# Fitting a nanobody to a Saprospiraceae host attachment protein

The surface this nanobody covers, on a host attachment protein from Saprospiraceae, runs from a helical patch through a short loop into a β-strand. The binder's CDR1 and CDR2 loops face the helical patch, framework residues meet the patch and the loop, and CDR3 lies along the strand.

Target sequence: MKQNQEKQVAGVWMDNNKAFIVSRPADNNAGEFVISEKIEATHYHGEKGEHASMNAEPQNLAKYHKAISKSILNYDHILVFGPGKAQEQLVNFLREDAHFNSKQLTLEASQHLTDHQLIAKVRDFFA

Starting nanobody: QVQLVESGGGLVQAGGSLRLSCAASGSLTGPFNDGWYRQAPGKERELVAAIQASGRLYYADSVKGRFTISRDNAKNTVYLQMNSLKPEDTAVYYCNFKGFPRGGSYMDFEPYWGKGTPVTVSS

This is the structural model for those sequences.
């Protein structure tokens, strides 16, 4: 049973290849953030020659964004951070999903971070 | 600052109709996603209908074919036409506007809410 008064929060660190969801465990008594999910984009690889340069195709990008959106659907405030433009692209995808209209989304630029740094960033942002 | 003013709620008999309005004011530039939510006593707030900045529409299954969302961009106003009302539609109805700044100018995309307008459908 979900309680309406508790604001649920999560962080998403992402680039074009992978996303880490940083959230509290379903048991809210622990109160500690962990990396709760890793989502990887699908890319072609393993062939030689002209396939060595991997790019996300439009349908693969949509699958990646959709997987992230499903993982964050139940949070009220989501911090999206990471290098480059990946987080902006996700927000553009979420803009078309009405279930995200009620949510607060915060975007920040970030470099690559270790697992401990990811957790610390999200904890400190929502402190 | 966006300020939202809701109107059009009230008491209506089952089978009747109501039209809710939500006018947005303040320094408004750019596209918004607009929506209506409702919350019945003892229940969670639920999304009823939305019209995205792109024009894409959403309706909850419980209201499809009975409710219609529309928007008048010149008036910064969103409407919910509610037809064939049922007692289970009784709730406080809230409008919601969410902006998306152009060109990534802002890092924080916060939703705005009205105060709510009560709707009661008597059997």
């Amino acid at each position: 049973m979900k309680q309406n008064q508790e604001k649920q929060v999560a962080g998403v660190w992402m680039d074009n290849n992978k996303a880490f969801i940083v959230s509290r465990p379903a048991d809210n008594n622990a109160g500690e953030f962990v990396i709760s999910e890793k989502i990887e984009a699908t890319h072609y690889h393993g062939e030689k020659g002209e396939h060595a340069s991997m790019n996300a195709e439009p349908q693969n990008l949509a699958k990646y964004h959709k997987a992230i959106s499903k993982s964050i659907l139940n949070y009220d405030h989501i911090l999206v951070f990471g290098p480059g433009k990946a987080q902006e692209q996700l927000v553009n995808f979420l803009r078309e999903d009405a279930h995200f209209n009620s949510k607060q989304l915060t975007l920040e630029a970030s470099q690559h971070l270790t697992d401990h740094q990811l957790i610390a960033k999200v904890r400190d942002f929502f402190a | 600052q966006v300020q939202l003013v809701e109107s059009g709620g009230g008491l209506v008999q089952a089978g009747g109709s109501l039209r809710l309005s939500c006018a947005a004011s303040g320094s408004l530039t750019g596209p918004f996603n607009d929506g209506w939510y409702r919350q019945a006593p003892g229940k969670e707030r639920e999304l009823v209908a939305a019209i995205q900045a792109s024009g894409r529409l959403y309706y909850a299954d419980s209201v499809k074919g009975r409710f219609t969302i529309s928007r008048d961009n010149a008036k910064n106003t969103v409407y919910l036409q509610m037809n064939s009302l049922k007692p289970e539609d009784t709730a406080v109805y809230y409008c919601n506007f969410k902006g998306f700044p152009r060109g990534g100018s802002y890092m924080d995309f916060e939703p705005y809410w009205g105060k709510g307008t009560p709707v009661t459908v008597s059997s």

All structures and binding outcomes here are computed predictions, not laboratory measurements. Residues are numbered sequentially along each chain, without an antibody numbering scheme. Each round mutates the parent, meaning the best design so far.

## The helical patch and neighbouring loop

Does N33S impair binding? Yes, predicted binding is weaker, so the parent stays. In CDR1, N33 hydrogen-bonds to the backbone of target R95 and to target N101, which it also rests against. Serine only grazes both, probably because it is too short to bridge them.

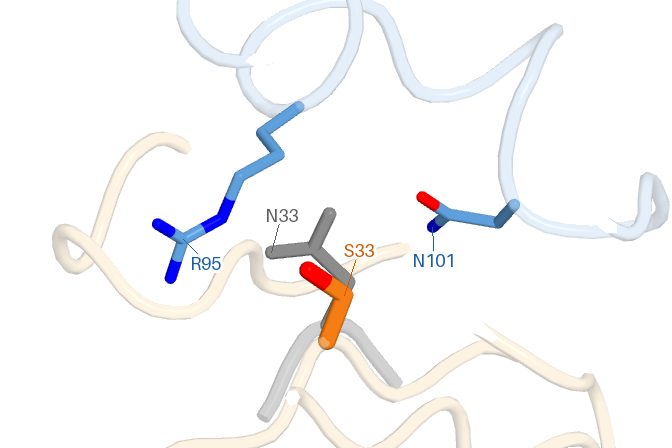
N33S beside target R95 and N101, with the old side chain gray, the new one orange and target residues blue. Dashes in these pictures mark polar contacts in a single prediction; the text goes by what most predictions agree on, which may be fewer bonds.

Do S54E and P111G together make a better or a worse binder? A far worse one, in the prediction, and both are dropped. The parent's S54 hydrogen-bonds to target E96, and its P111 sits against target S102, K103 and Q104. The variant cannot be placed reliably. Glutamate may repel E96, and glycine may loosen CDR3, but their effects cannot be separated.

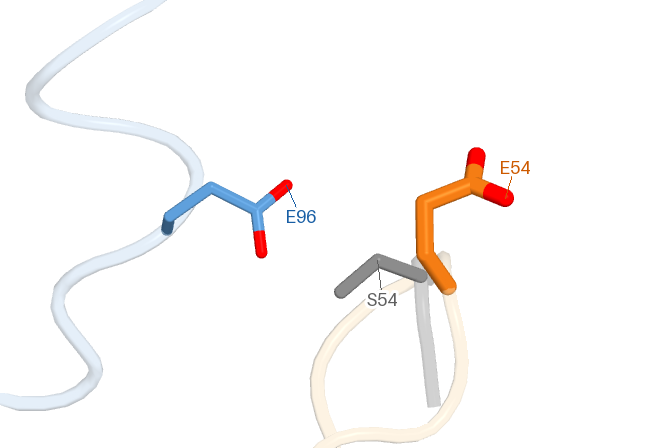
S54E near target E96, with the variant laid onto the parent's pose.

Is P111L deleterious? No, it is predicted to be neutral, and proline stays. Leucine keeps only the contact with target S102, while binder D108 and E110 lose their hold on target Q104. The interface seems able to absorb these losses.

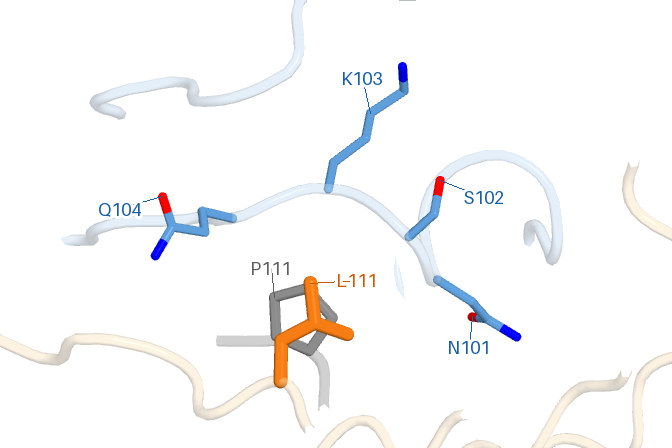
P111L with target N101, S102, K103 and Q104.

## The strand and CDR1

What is the verdict on M107L with D108L: tighter, looser or the same? Looser, as modelled, so neither is kept. Binder position 107 retains its backbone hydrogen bond and packing with target L107. Leucine at 108 still touches target Q104 but cannot make aspartate's hydrogen bonds to Q104 and T106, and binder Y37 loses its bond to the target S102 backbone. The lost polar contacts are a plausible cause, though neither mutation is tested alone.

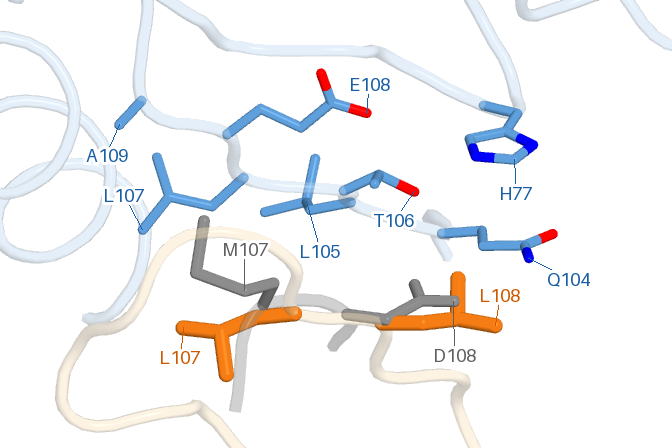
M107L and D108L with target H77, Q104, L105, T106, L107, E108 and A109.

Is D34M harmful or helpful? Helpful, the prediction says, and it joins the parent. The contacts don't explain why. In CDR1, D34 only brushes target N101, methionine makes no consistent target contact, and binder Y37 loses its hydrogen bond to the target S102 backbone.

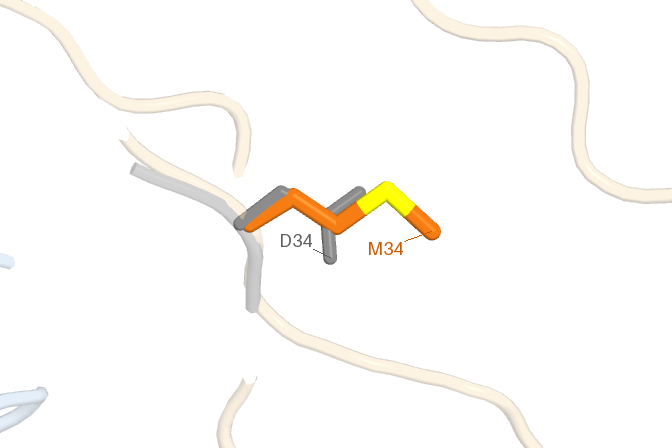
D34M, with no target residue close enough to draw.

## Where CDR2 and CDR3 meet the target

How do Y58E and F100G affect complex formation? It is predicted to be disfavoured, and the parent stands. In CDR2, Y58 lies against target A98 and H99, whereas glutamate reaches only A98. In CDR3, F100 covers target V91 and R95, whereas glycine scarcely meets R95. Elsewhere, binder Y37 gains a hydrogen bond to the target A98 backbone, and binder F109 trades target L107 for R95. Removing two rings probably costs more packing than these shifts recover.

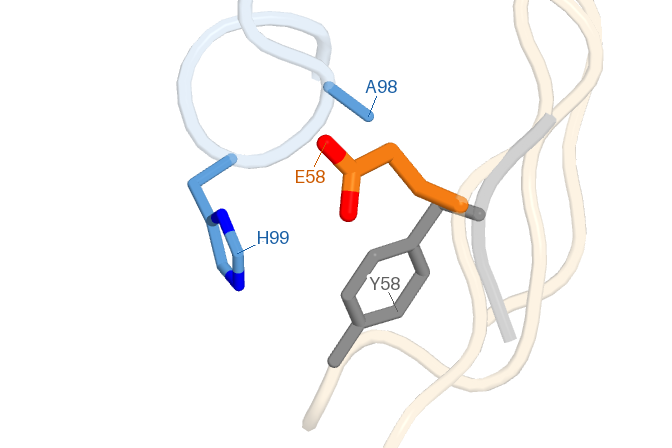
Y58E with target A98 and H99.

Does M107I impair binding? No, predicted binding is left intact, and the parent keeps methionine. Both residues lean on target L107 and hydrogen-bond to it backbone to backbone, a pairing that needs no particular side chain.

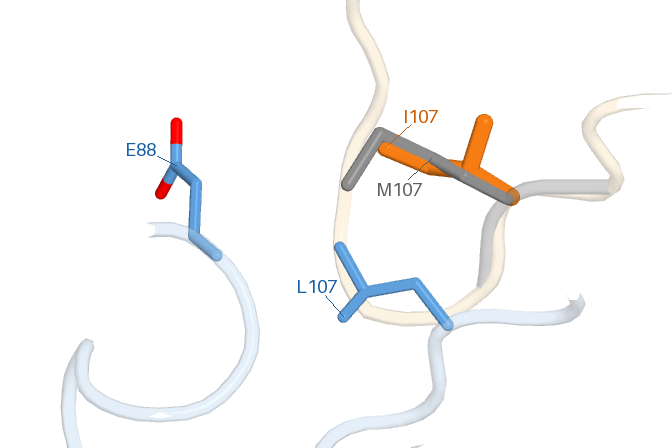
M107I with target E88 and L107.

Does Y106F make a better or a worse binder? Neither: it is computed to be comparable and is not adopted. Either ring at this CDR3 position rests on target T106 and E108, so the tyrosine hydroxyl appears dispensable.

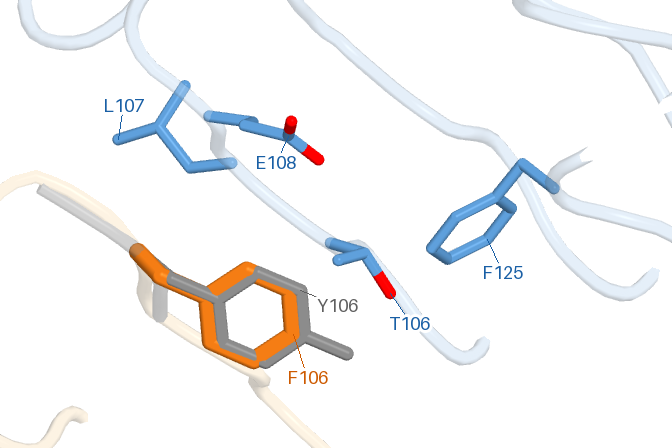
Y106F with target T106, L107, E108 and F125.

Is Q52Y with F100Y deleterious? Yes, the predicted loss is large, and both are discarded. In CDR2, Q52 touches target A98 and hydrogen-bonds to N101 and the R95 backbone, while binder F100 lies on target V91 and R95. The variant has no dependable pose. A bulky ring may not fit glutamine's polar site, though the added hydroxyl at 100 could also contribute.

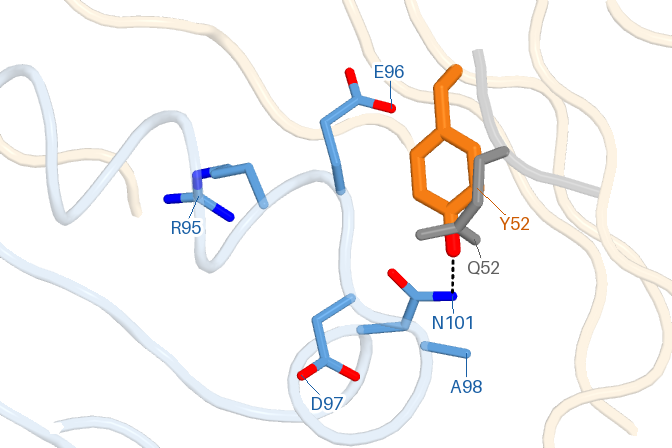
Q52Y with target R95, E96, D97, A98 and N101.

Is binding tighter, looser or the same with Y58Q and M107L? Looser, by prediction, so neither carries forward. Glutamine keeps target A98 but gives up H99. Binder L47 also loses target A98, while binder Y37 gains a hydrogen bond to that residue's backbone. Contacts at binder 107 are unchanged, which points to the missing ring at 58 without proving it responsible.

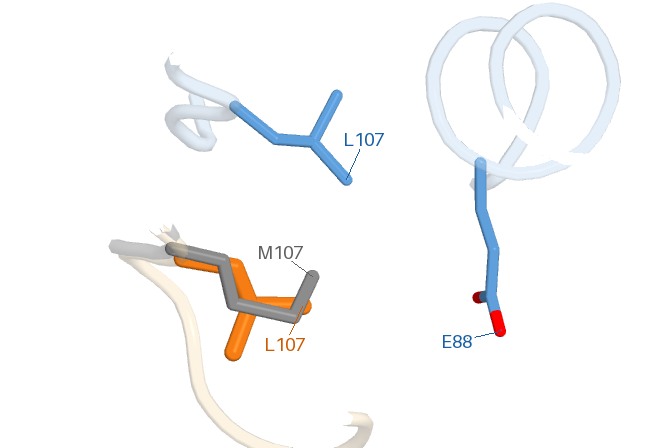
M107L with target E88 and L107.

Are S54T and Y106W together harmful or helpful? Harmful, as modelled, and the parent remains. Threonine preserves serine's hydrogen bond to target E96 and adds packing there, while tryptophan covers target T106 and E108 as tyrosine does. These contacts leave the decline unexplained.

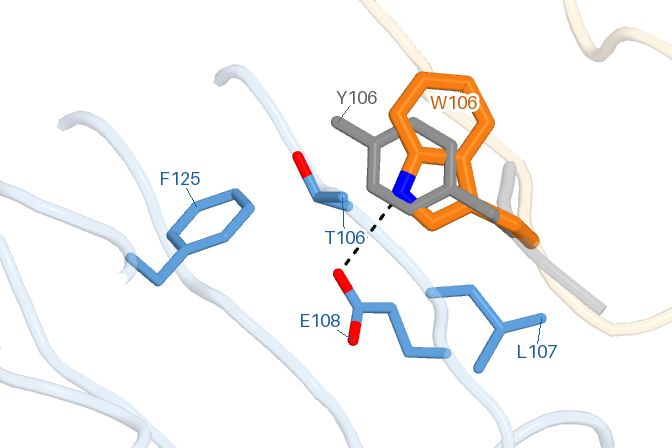
Y106W with target T106, L107, E108 and F125.

## CDR3 along the strand

What does M107Y do to complex formation? It is predicted to leave it unaffected, and is not kept. Tyrosine preserves methionine's backbone bond and packing with target L107, suggesting room for quite different shapes.

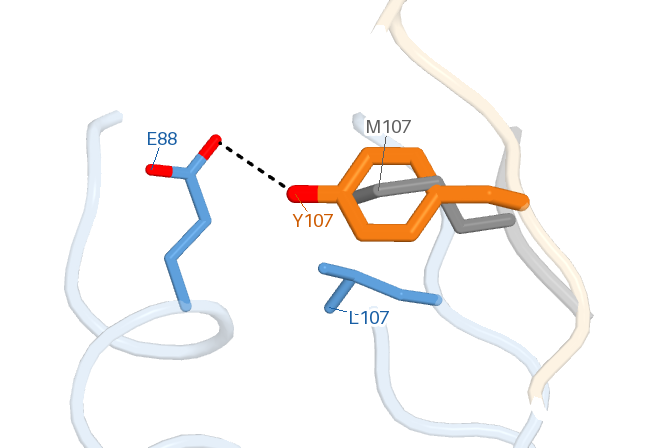
M107Y with target E88 and L107.

Do S105T and F109I impair binding? No, predicted binding holds steady, and the parent is unchanged. Threonine keeps the backbone bond to target A109 and adds packing there. Isoleucine keeps the backbone bond and packing with target L105 but loses the ring's reach to target V91 and L107. Binder D108 also stops packing against target Q104. These changes may offset each other, or each may matter little.

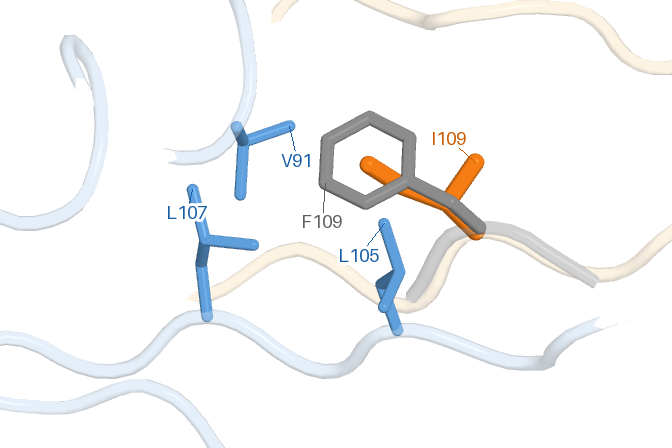
F109I with target V91, L105 and L107.

Is the binder better or worse for Y106S? Neither, in the prediction, so tyrosine stays. Serine gives up the contacts with target T106 and E108 and finds no lasting replacement, which suggests the ring contributes little overall.

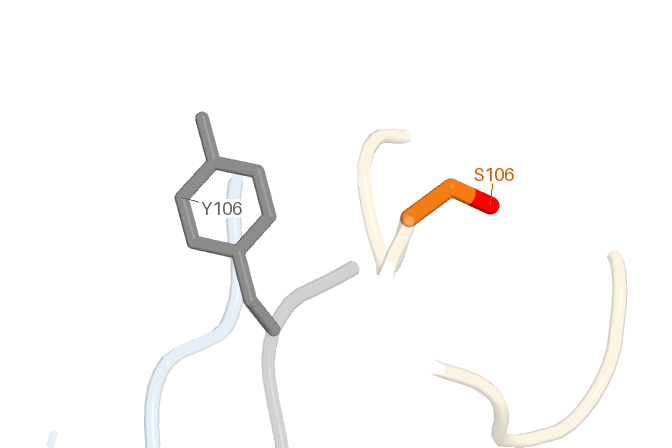
Y106S, with the old binder laid onto the new pose and no target residue close enough to draw.

Is S105V deleterious? No, it is computed to be neutral and is left behind. Valine retains serine's backbone bond to target A109 and also nestles against it, apparently too small an addition to matter.

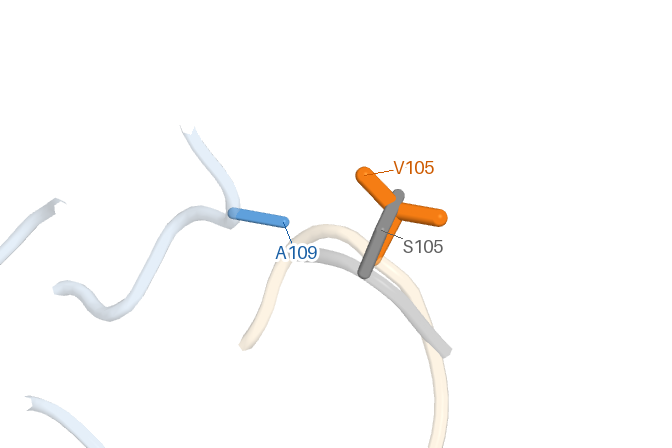
S105V with target A109.

What is the verdict on E110I: tighter, looser or the same? Tighter, as predicted, and it joins D34M in the parent. Both side chains lie against target Q104, and binder Y37 regains its hydrogen bond to the target S102 backbone. Isoleucine is uncharged and favours extended backbones, so it may steady CDR3 along the strand.

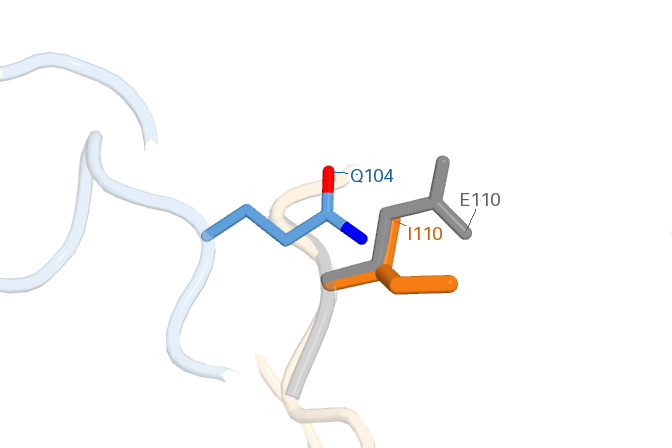
E110I with target Q104.

Is Y106R with M107I harmful or helpful? Helpful, as modelled, and both are kept. Arginine maintains the packing on target T106 and E108, reaches target F125 and forms a salt bridge with E108. Isoleucine preserves the contacts with target L107, while binder D108 loses its hydrogen bond to target Q104. Since M107I alone is neutral in an earlier parent, arginine is the likelier source of the gain.

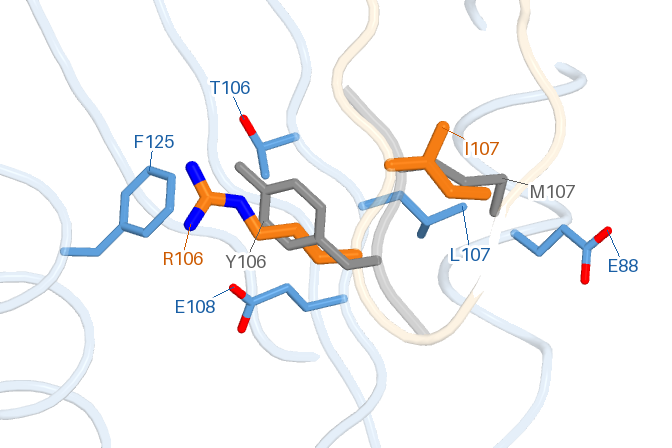
Y106R and M107I with target E88, T106, L107, E108 and F125.

## The whole interface

The best design carries D34M, Y106R, M107I and E110I. It is predicted to bind far better than the starting nanobody, with a confidently modelled interface.

Final nanobody: QVQLVESGGGLVQAGGSLRLSCAASGSLTGPFNMGWYRQAPGKERELVAAIQASGRLYYADSVKGRFTISRDNAKNTVYLQMNSLKPEDTAVYYCNFKGFPRGGSRIDFIPYWGKGTPVTVSS

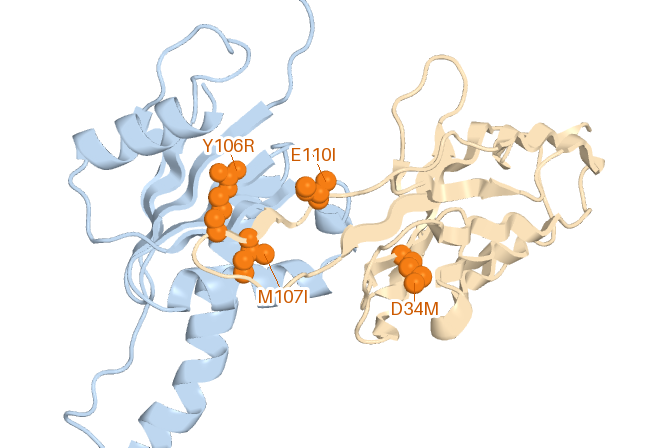
The final complex, with the target pale blue, the binder pale orange and side chains that differ from the start as orange spheres.

At the helical patch, the predictions favour keeping the binder's amides N33 and Q52, which bond to target R95 and N101, a small hydroxyl at 54 facing target E96, and the rings of binder Y58 and F100. Of these, only N33 is tested alone. Methionine is preferred to aspartate at binder 34, for reasons the contacts don't reveal.

Along the strand, they favour backbone pairing through binder positions 105, 107 and 109, where side chains have some freedom. The preferred pattern adds a long positive side chain at 106 for target E108, aspartate at 108 for target T106, and isoleucine at 110 against target Q104.

The changes to avoid in the binder, by these predictions, are shortening N33 and, on the less certain evidence of paired mutations, putting a bulky ring at 52, an acid at 54, leucine at 108 or glycine at 111, or removing the rings at 58 and 100.